The target is a DNA 3'-5' helicase from Hexacorallia, possibly just one domain of it. Its binding site is a groove between beta strands, lined with hydrophobic side chains and bordered by helices and charged loops.

Target sequence: MASEREKYREILQRNLRAFPNISALKPEQEDCILAVLDKKDVFGILPTGFGKSLIFQLLPRIMKEAWQIERATVIVVTPLVSIMKDQVTELKEHGLNAFPLLNEESDEDILNSLETAELIYGIFETWLSQRWLKELKDGQLGKQIVSIVIDEVHSVTLW

Starting design, a 64-residue minibinder: MKEKLLRVKKVYKKYKKILPNARMFIVFDDDGVAVLDINTGEDIKKNPKKVELAKEIIKYLKED

Backbone model:
């Protein structure tokens, strides 16, 4: 009988196929994903260019399949609007349902758009706003959030 | 001043409270590699250069 860890690795390999230039995860990328699937909260330090964004970009579909849930949405907290826009554009080209929060949309329009979201990107100020704290606490969207990723791109060692 | 750590702490504390069943994944760019369980502080993937830094950050994030 396959271990639960080997079952998760099969799920990882199937979902990696959405990313055409990537044949395998690095061990540290895999360790992060497996820890999240094991219901752990994970703190990571990874080198620039290591591929940390691939970790959390894979999470919605992997968690959806592994936990057999109807909807799995990952919130991504990022420091820069430019990073958010670039990543969302690239992910949409790969067929992933990724959305940026830009603070100018009406509540009804944006919430309807987010119903099927796999990743929702926003900067720190957006996710700390009263609007989004209240919506996620009280609204339907919060019920499908499986992970909150805080992606800080500036080296901590420099501070 | 560590403004970037403070904003990370604010998001972590608020979202841990309002979405307690969502998995927190906090990741920083730095030289080297560390992967830790936030709640226990235990190493998932050891790297001597950054494990102590990661533990210090986790301690700060969890302080009241």
């Amino acid at each position: 009988m396959a271990s639960e860890r080997e079952k998760y690795r099969e799920i990882l390999q199937r979902n990696l196929r959405a990313f055409p230039n990537i044949s395998a995860l690095k061990p540290e990328q895999e360790d992060c994903i497996l820890a999240v699937l094991d219901k752990k909260d994970v703190f990571g330090i990874l080198p620039t260019g290591f591929g940390k964004s691939l970790i959390f970009q894979l999470l919605p579909r992997i968690m959806k399949e592994a936990w057999q849930i109807e909807r799995a949405t990952v919130i991504v907290v990022t420091p820069l609007v430019s990073i958010m826009k670039d990543q969302v554009t690239e992910l949409k080209e790969h067929g992933l349902n990724a959305f940026p929060l830009l603070n100018e949309e009406s509540d009804e329009d944006i919430l309807n758009s987010l119903e099927t979201a796999e990743l929702i990107y926003g900067i720190f100020e957006t996710w700390l706003s009263q609007r989004w704290l209240k919506e996620l606490k009280d609204g339907q969207l919060g019920k499908q959030i499986v992970s909150i990723v805080i992606d800080e791109v500036h080296s901590v060692t420099l501070w | 001043m560590k403004e970037k750590l403070l904003r990370v702490k604010k998001v972590y504390k608020k979202y841990k409270k309002i979405l307690p069943n969502a998995r927190m994944f906090i990741v920083f760019d730095d030289d080297g590699v560390a992967v830790l369980d936030i709640n226990t502080g235990e190493d998932i993937k050891k790297n001597p250069k950054k494990v102590e830094l990661a533990k210090e950050i986790i301690k700060y994030l969890k302080e009241d």

All structures and binding outcomes here are computed, and none has been measured. The binder lays its first strand, Arg23 to Asp29, in the groove, while a second strand and two helices cover the surrounding surface. Substitutions are always in the binder, and the residues they touch are the target's. Each mutant is built on and compared with the best design so far, initially the starting design.

Does changing methionine 24 to phenylalanine and aspartate 29 to glutamate gain or lose affinity? The methionine rests on Asp41 and Ile148, and the aspartate pairs with Lys52. Predicted affinity holds. The ring reaches Ile150, and glutamate keeps the salt bridge while bonding to Thr48, so both seem to preserve the original roles.

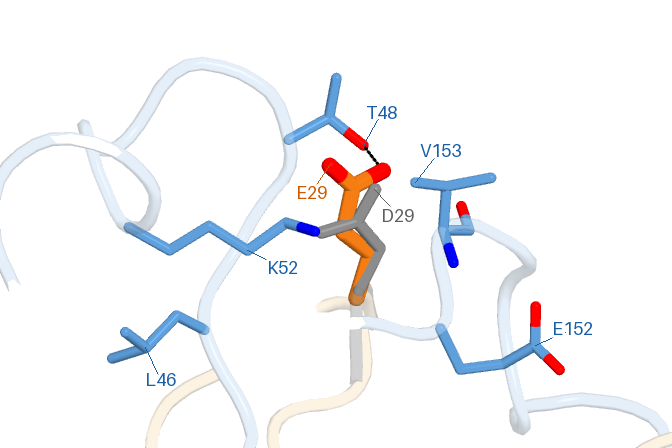
Aspartate 29 to glutamate near Thr48 and Lys52, with the old side chain gray, the new one orange and target residues blue. These views use one predicted model apiece and draw its polar contacts as dashes; the text follows the consensus of the predictions, so the two can differ.

Is binding better or worse with isoleucine 18 to proline, methionine 24 to aspartate, phenylalanine 28 to methionine and alanine 54 to valine? The originals cover Leu133, Ile148 and Phe43. Far worse, the prediction says, and no reliable bound structure emerges. Proline in a helix and a charge against hydrophobic surface are plausible causes.

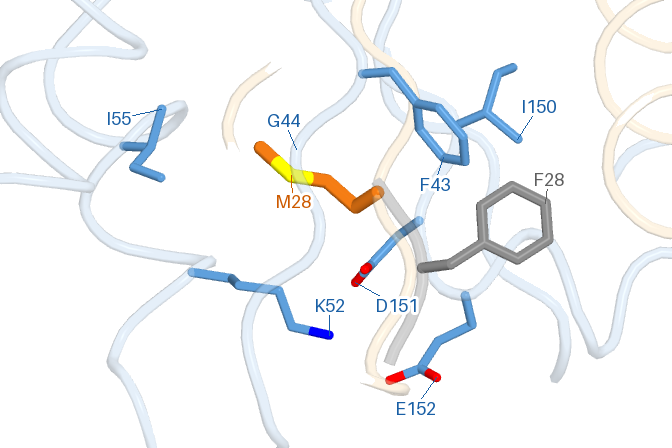
Phenylalanine 28 to methionine near the target's Phe43, Gly44 and Glu152.

How does the design bind with lysine 4 to proline and methionine 24 to phenylalanine? The lysine touches Glu152 and His154, the methionine Asp41 and Ile148. Modelled binding is about the same. Proline loses His154 and phenylalanine adds Ile150, apparently minor changes.

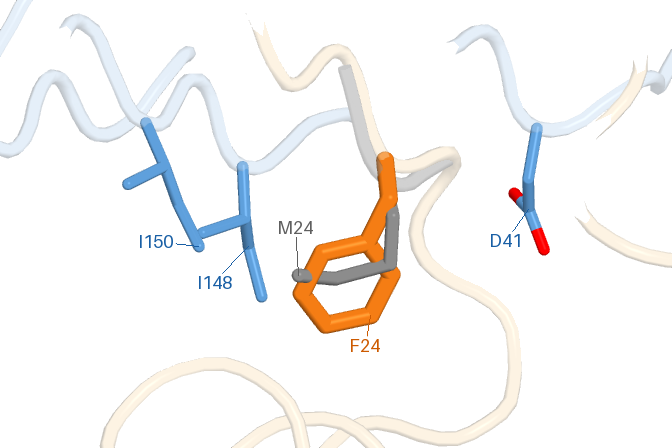
Methionine 24 to phenylalanine beside the target's Asp41, Ile148 and Ile150.

Does affinity rise or fall with methionine 1 to tryptophan, tyrosine 12 to methionine, valine 33 to histidine and valine 35 to leucine? The first two only graze the target, while the valines meet Glu28, Pro47 and Cys32. Neither is predicted. Tryptophan settles on Trp159 and leucine reaches Glu28, contacts perhaps too peripheral to matter.

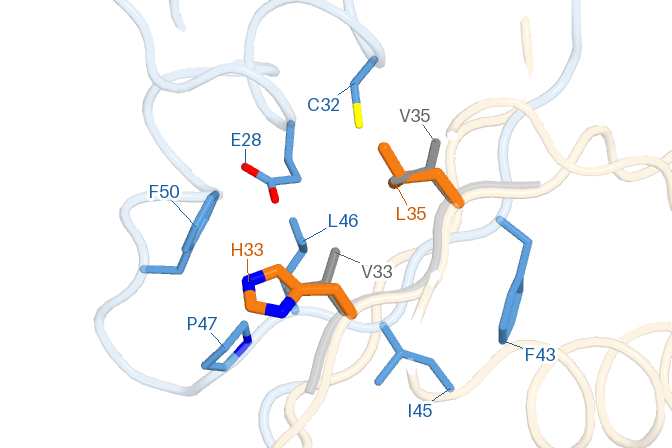
Valine 33 to histidine and valine 35 to leucine near the target's Glu28, Cys32 and Pro47.

Do lysine 4 to tyrosine, tyrosine 12 to isoleucine, tyrosine 15 to tryptophan and leucine 36 to glycine help or hurt? The binder's Tyr15 hydrogen-bonds to the backbone of Trp127, and its Leu36 pairs with Phe43. Predicted binding gets worse. Tryptophan reaches Ile75 and Val77 but drops that hydrogen bond. Its bulk may fit poorly, or glycine may loosen the second strand.

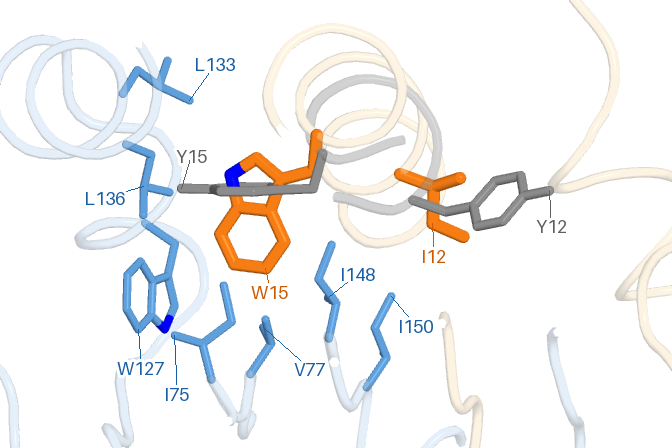
Tyrosine 15 to tryptophan and tyrosine 12 to isoleucine near the target's Trp127 and Ile150.

How does a mutant with arginine 7 to valine, alanine 22 to arginine, aspartate 29 to asparagine and aspartate 30 to histidine compare? The originals meet Glu152, Ile145, Lys52 and Thr157, respectively. It is expected to bind much as before. Salt bridges to Glu152 and Lys52 disappear, possibly offset by new hydrogen bonds to the backbone of Gly142, Ile145 and Val153.

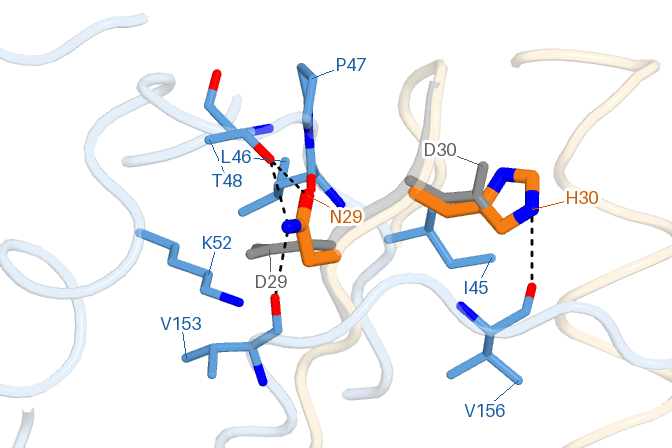
Aspartate 29 to asparagine and aspartate 30 to histidine near the target's Ile45, Lys52 and Val153.

Is affinity gained or lost with lysine 4 to glycine, arginine 7 to lysine, isoleucine 26 to valine and aspartate 30 to asparagine? The basic pair touches Glu152, the isoleucine Phe43 and Ile150, and the aspartate Leu46 and Thr157. Computed affinity stays level. Glycine loses contact, lysine pairs with Glu125 and asparagine meets Ile45. Valine keeps the hydrophobic contacts, which may matter more.

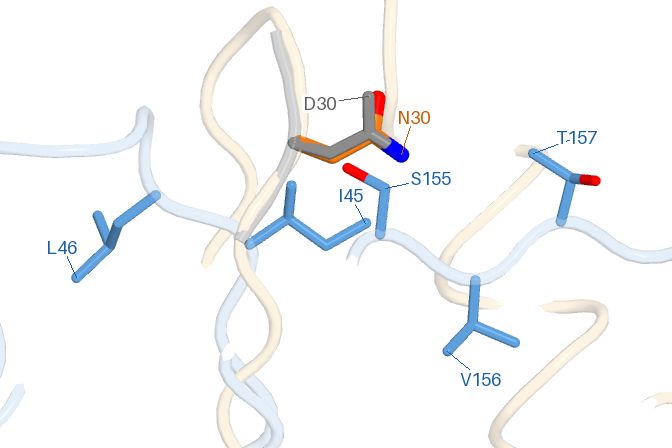
Aspartate 30 to asparagine near the target's Ile45, Leu46 and Thr157.

Does binding improve or worsen with lysine 4 to proline and leucine 19 to arginine? The lysine lies against Glu152 and His154, the leucine against Gly142, Ile145 and Ile148. Neither, by prediction. Arginine hydrogen-bonds to the backbone of Leu136, Lys137 and Gly142, perhaps repaying the lost packing.

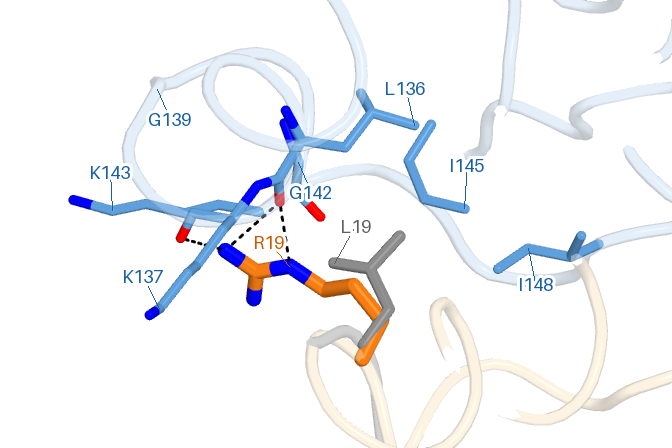
Leucine 19 to arginine near the target's Leu136, Lys137 and Gly142.

What happens with alanine 54 to proline and isoleucine 57 to phenylalanine? Both originals face Phe43 from the second helix. Modelled binding is essentially unchanged. Both replacements still cover Phe43, which may be why even a helical proline is tolerated.

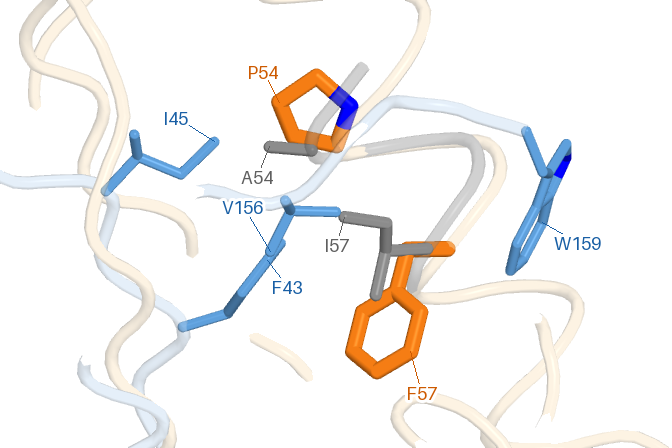
Alanine 54 to proline and isoleucine 57 to phenylalanine near the target's Phe43 and Ile45.

Do aspartate 29 to phenylalanine and isoleucine 57 to alanine raise or lower affinity? The old side chains engage Lys52 and Phe43. Affinity is expected to hold. Alanine still touches Phe43, and the ring spreads over Pro47, Thr48 and Val153 to Ser155, plausibly making up for the salt bridge.

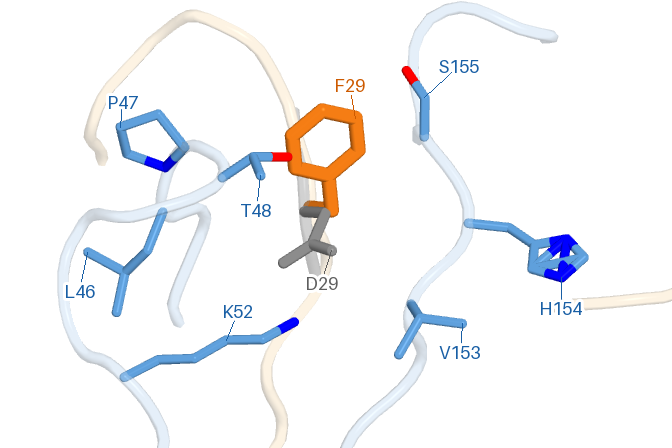
Aspartate 29 to phenylalanine near the target's Pro47, Thr48 and Lys52.

Is binding worse or better with isoleucine 18 to leucine, methionine 24 to phenylalanine, valine 27 to proline and valine 35 to leucine? The originals touch Leu133, Ile148, Lys52 and Cys32, respectively. It is predicted to be better, and all four carry forward. The binder's Leu18 adds Leu136, Phe24 adds Ile150 and Leu35 adds Glu28, although Pro27 gives up backbone hydrogen bonds. Fuller packing may help, but Phe24 and Leu35 appeared earlier without benefit, and no single substitution can take the credit.

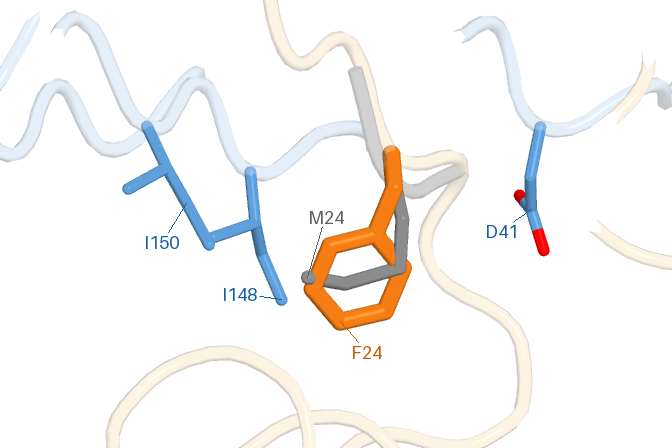
Methionine 24 to phenylalanine with the target's Asp41, Ile148 and Ile150.

How does this design respond to isoleucine 26 to glutamate and isoleucine 38 to serine? Both isoleucines lean on Phe43. It binds more weakly in the model. Glutamate puts a charge between Phe43 and Ile150, and serine lets go of Val42 and Phe43, so both probably weaken the hydrophobic core of the interface.

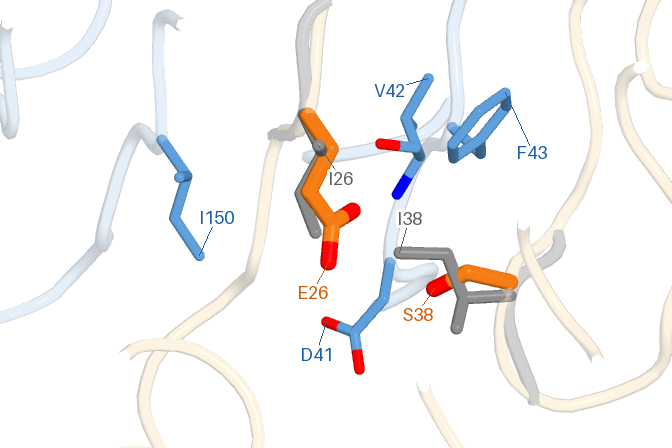
Isoleucine 26 to glutamate and isoleucine 38 to serine near the target's Val42, Phe43 and Ile150.

Does affinity rise or fall with arginine 7 to glutamate, leucine 18 to aspartate, phenylalanine 24 to serine and alanine 34 to valine? The originals meet Glu152, Leu133, Ile148 and Ile45, respectively. A fall is predicted. The Glu152 salt bridge goes, aspartate leaves Leu133 and Leu136, and serine misses Ile148 and Ile150. Lost hydrophobic cover is a likely cause.

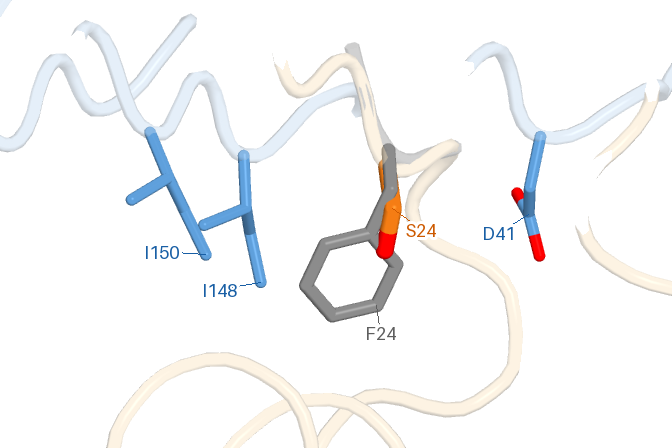
Phenylalanine 24 to serine near the target's Asp41, Ile148 and Ile150.

Do lysine 4 to leucine, aspartate 29 to asparagine, leucine 36 to glutamate and isoleucine 44 to tyrosine help or hurt? In order, the originals contact Glu152, Lys52, Phe43 and Val42. Computed binding is far worse. The Lys52 salt bridge and the backbone pairing with Phe43 vanish, and tyrosine shifts to Ile45. Asparagine was tolerated here before, so disruption around the second strand seems the likelier reason.

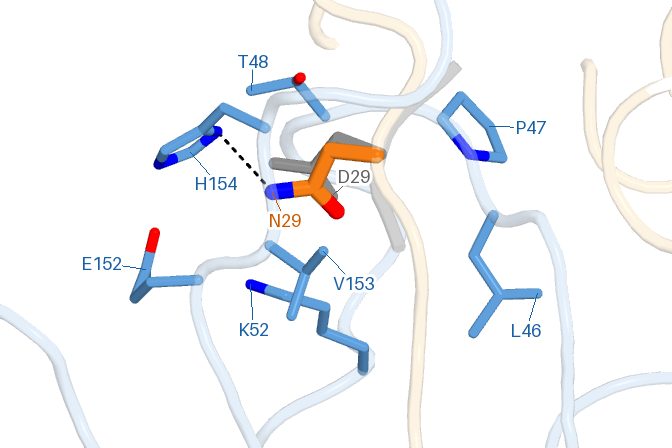
Aspartate 29 to asparagine near the target's Thr48, Lys52 and Val153.

How does the design bind with aspartate 30 to asparagine and valine 51 to lysine? The aspartate touches Ile45 and Leu46, while the valine, in the second helix, has no lasting partner. Tighter binding is predicted, and both are kept. Asparagine adds a hydrogen bond to the backbone of Val156, and lysine makes no stable contact. That bond may help, though the same asparagine brought no gain in an earlier combination.

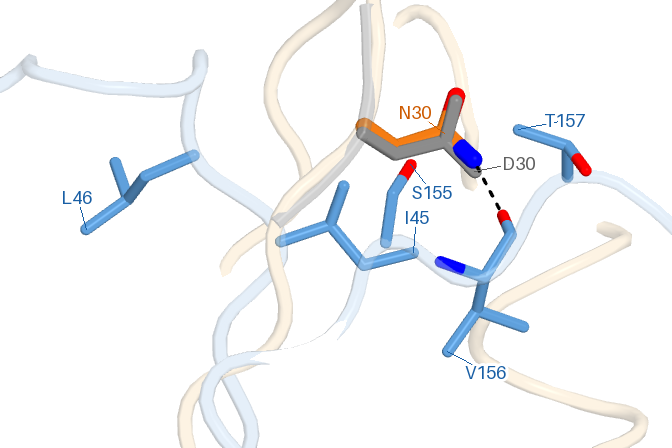
Aspartate 30 to asparagine beside the target's Ile45, Leu46 and Val156.

Is affinity gained or lost with lysine 4 to proline, isoleucine 26 to valine, asparagine 39 to aspartate and tyrosine 60 to phenylalanine? The first three touch Glu152, Phe43 and Asp41, respectively, and the tyrosine has no regular partner. Predicted affinity holds. Valine preserves the packing, while aspartate trades a hydrogen bond for a like charge near Asp41. The contacts don't explain why that is tolerated.

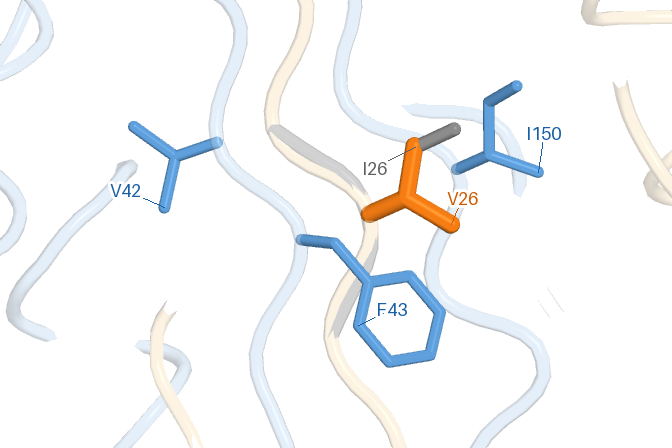
Isoleucine 26 to valine near the target's Val42, Phe43 and Ile150.

Is binding better or worse with phenylalanine 25 to leucine, isoleucine 38 to histidine, asparagine 39 to histidine and isoleucine 57 to phenylalanine? The original ring sits among Cys32, Val42, Ile55, Phe56 and Val149, and the others cover Asp41 to Phe43. Far worse, according to the model. Leucine misses Cys32, position 38 loses Val42, and positions 39 and 57 disengage. These losses probably add up.

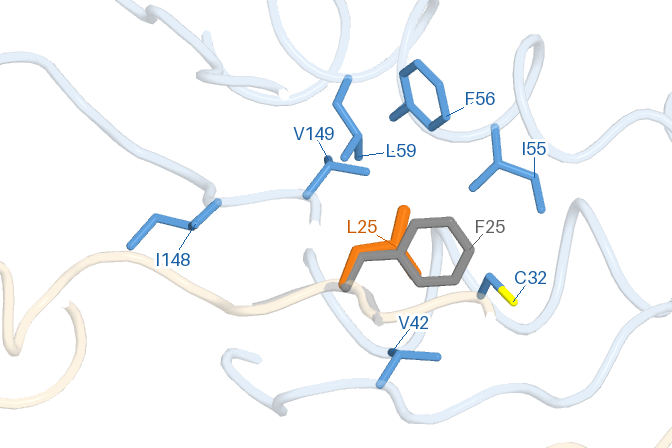
Phenylalanine 25 to leucine among the target's Cys32, Val42, Ile55 and Phe56.

How does a mutant with leucine 53 to arginine and isoleucine 57 to phenylalanine compare? The leucine covers Ile45, the isoleucine Phe43 and Val156. It is expected to bind far more weakly. Arginine turns to Leu158 and Trp159, the ring reaches Val153 and Leu158, and the binder's Leu61 leaves Phe43. Phenylalanine was tolerated here once, so arginine or the combination may displace the helix.

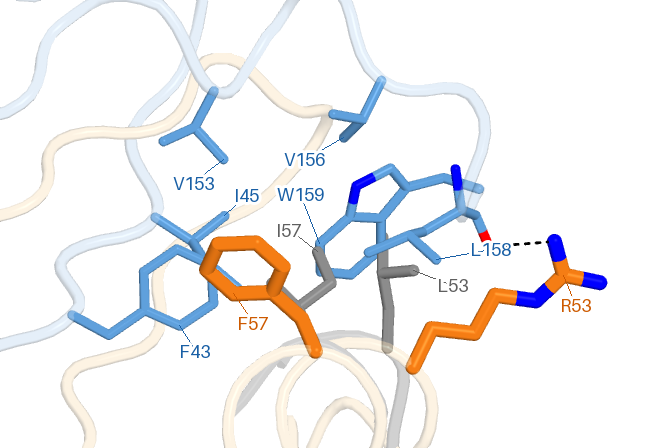
Leucine 53 to arginine and isoleucine 57 to phenylalanine near the target's Phe43, Ile45 and Trp159.

Do tyrosine 15 to leucine and phenylalanine 28 to valine raise or lower affinity? The tyrosine touches Trp127, Leu133, Leu136 and Ile148, the phenylalanine Phe43 and Val156. Neither is predicted. Leucine retains only Ile148, while valine keeps its partners and adds Ile45, suggesting that smaller hydrophobic residues can serve here.

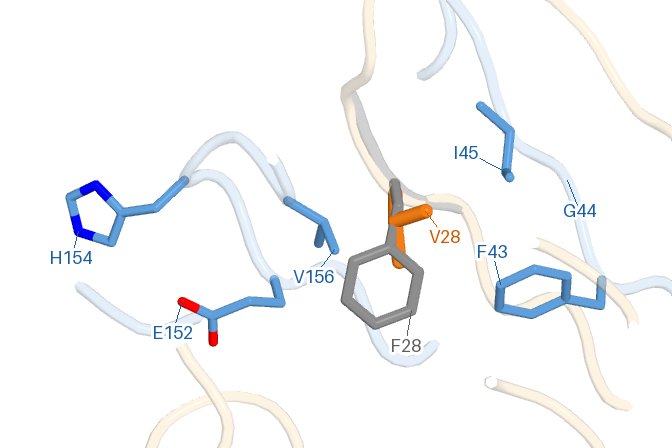
Phenylalanine 28 to valine near the target's Phe43, Ile45 and Val156.

The best design overall carries Leu18, Phe24, Pro27, Asn30, Leu35 and Lys51, and is predicted to bind far better than the start.

Final sequence: MKEKLLRVKKVYKKYKKLLPNARFFIPFDNDGVALLDINTGEDIKKNPKKKELAKEIIKYLKED

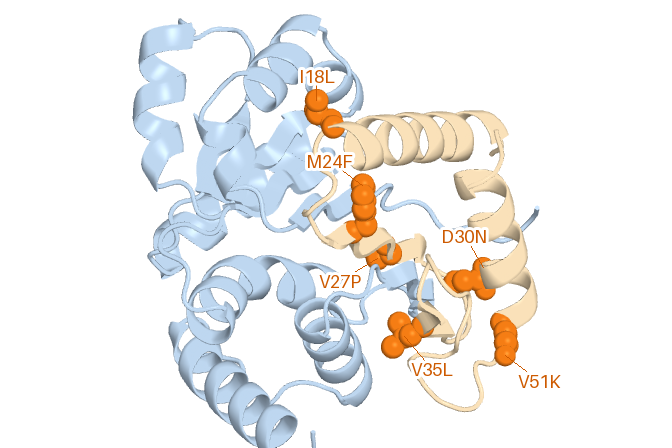
The whole final complex, with the target pale blue, the binder pale orange and substituted side chains as orange spheres.

The predictions favor a binder strand that pairs with the target's backbone on both sides and fills the groove with hydrophobic side chains: phenylalanine at binder positions 24 and 25, isoleucine or valine at 26, and phenylalanine or valine at 28. Around it, they favor leucine at 18 against the target's Leu133 and Leu136, leucine at 36 in the second strand, and nonpolar residues at 38 and 53 over the target's Val42, Phe43 and Ile45. Proline at 27, asparagine at 30, leucine at 35 and lysine at 51 are supported only as parts of combinations, while positions 4 and 29 accept varied chemistry. The main thing to avoid is a charged or small polar residue at 18, 24, 26, 36, 38 or 53. Every mutant with one lost predicted affinity, although each carried other substitutions too.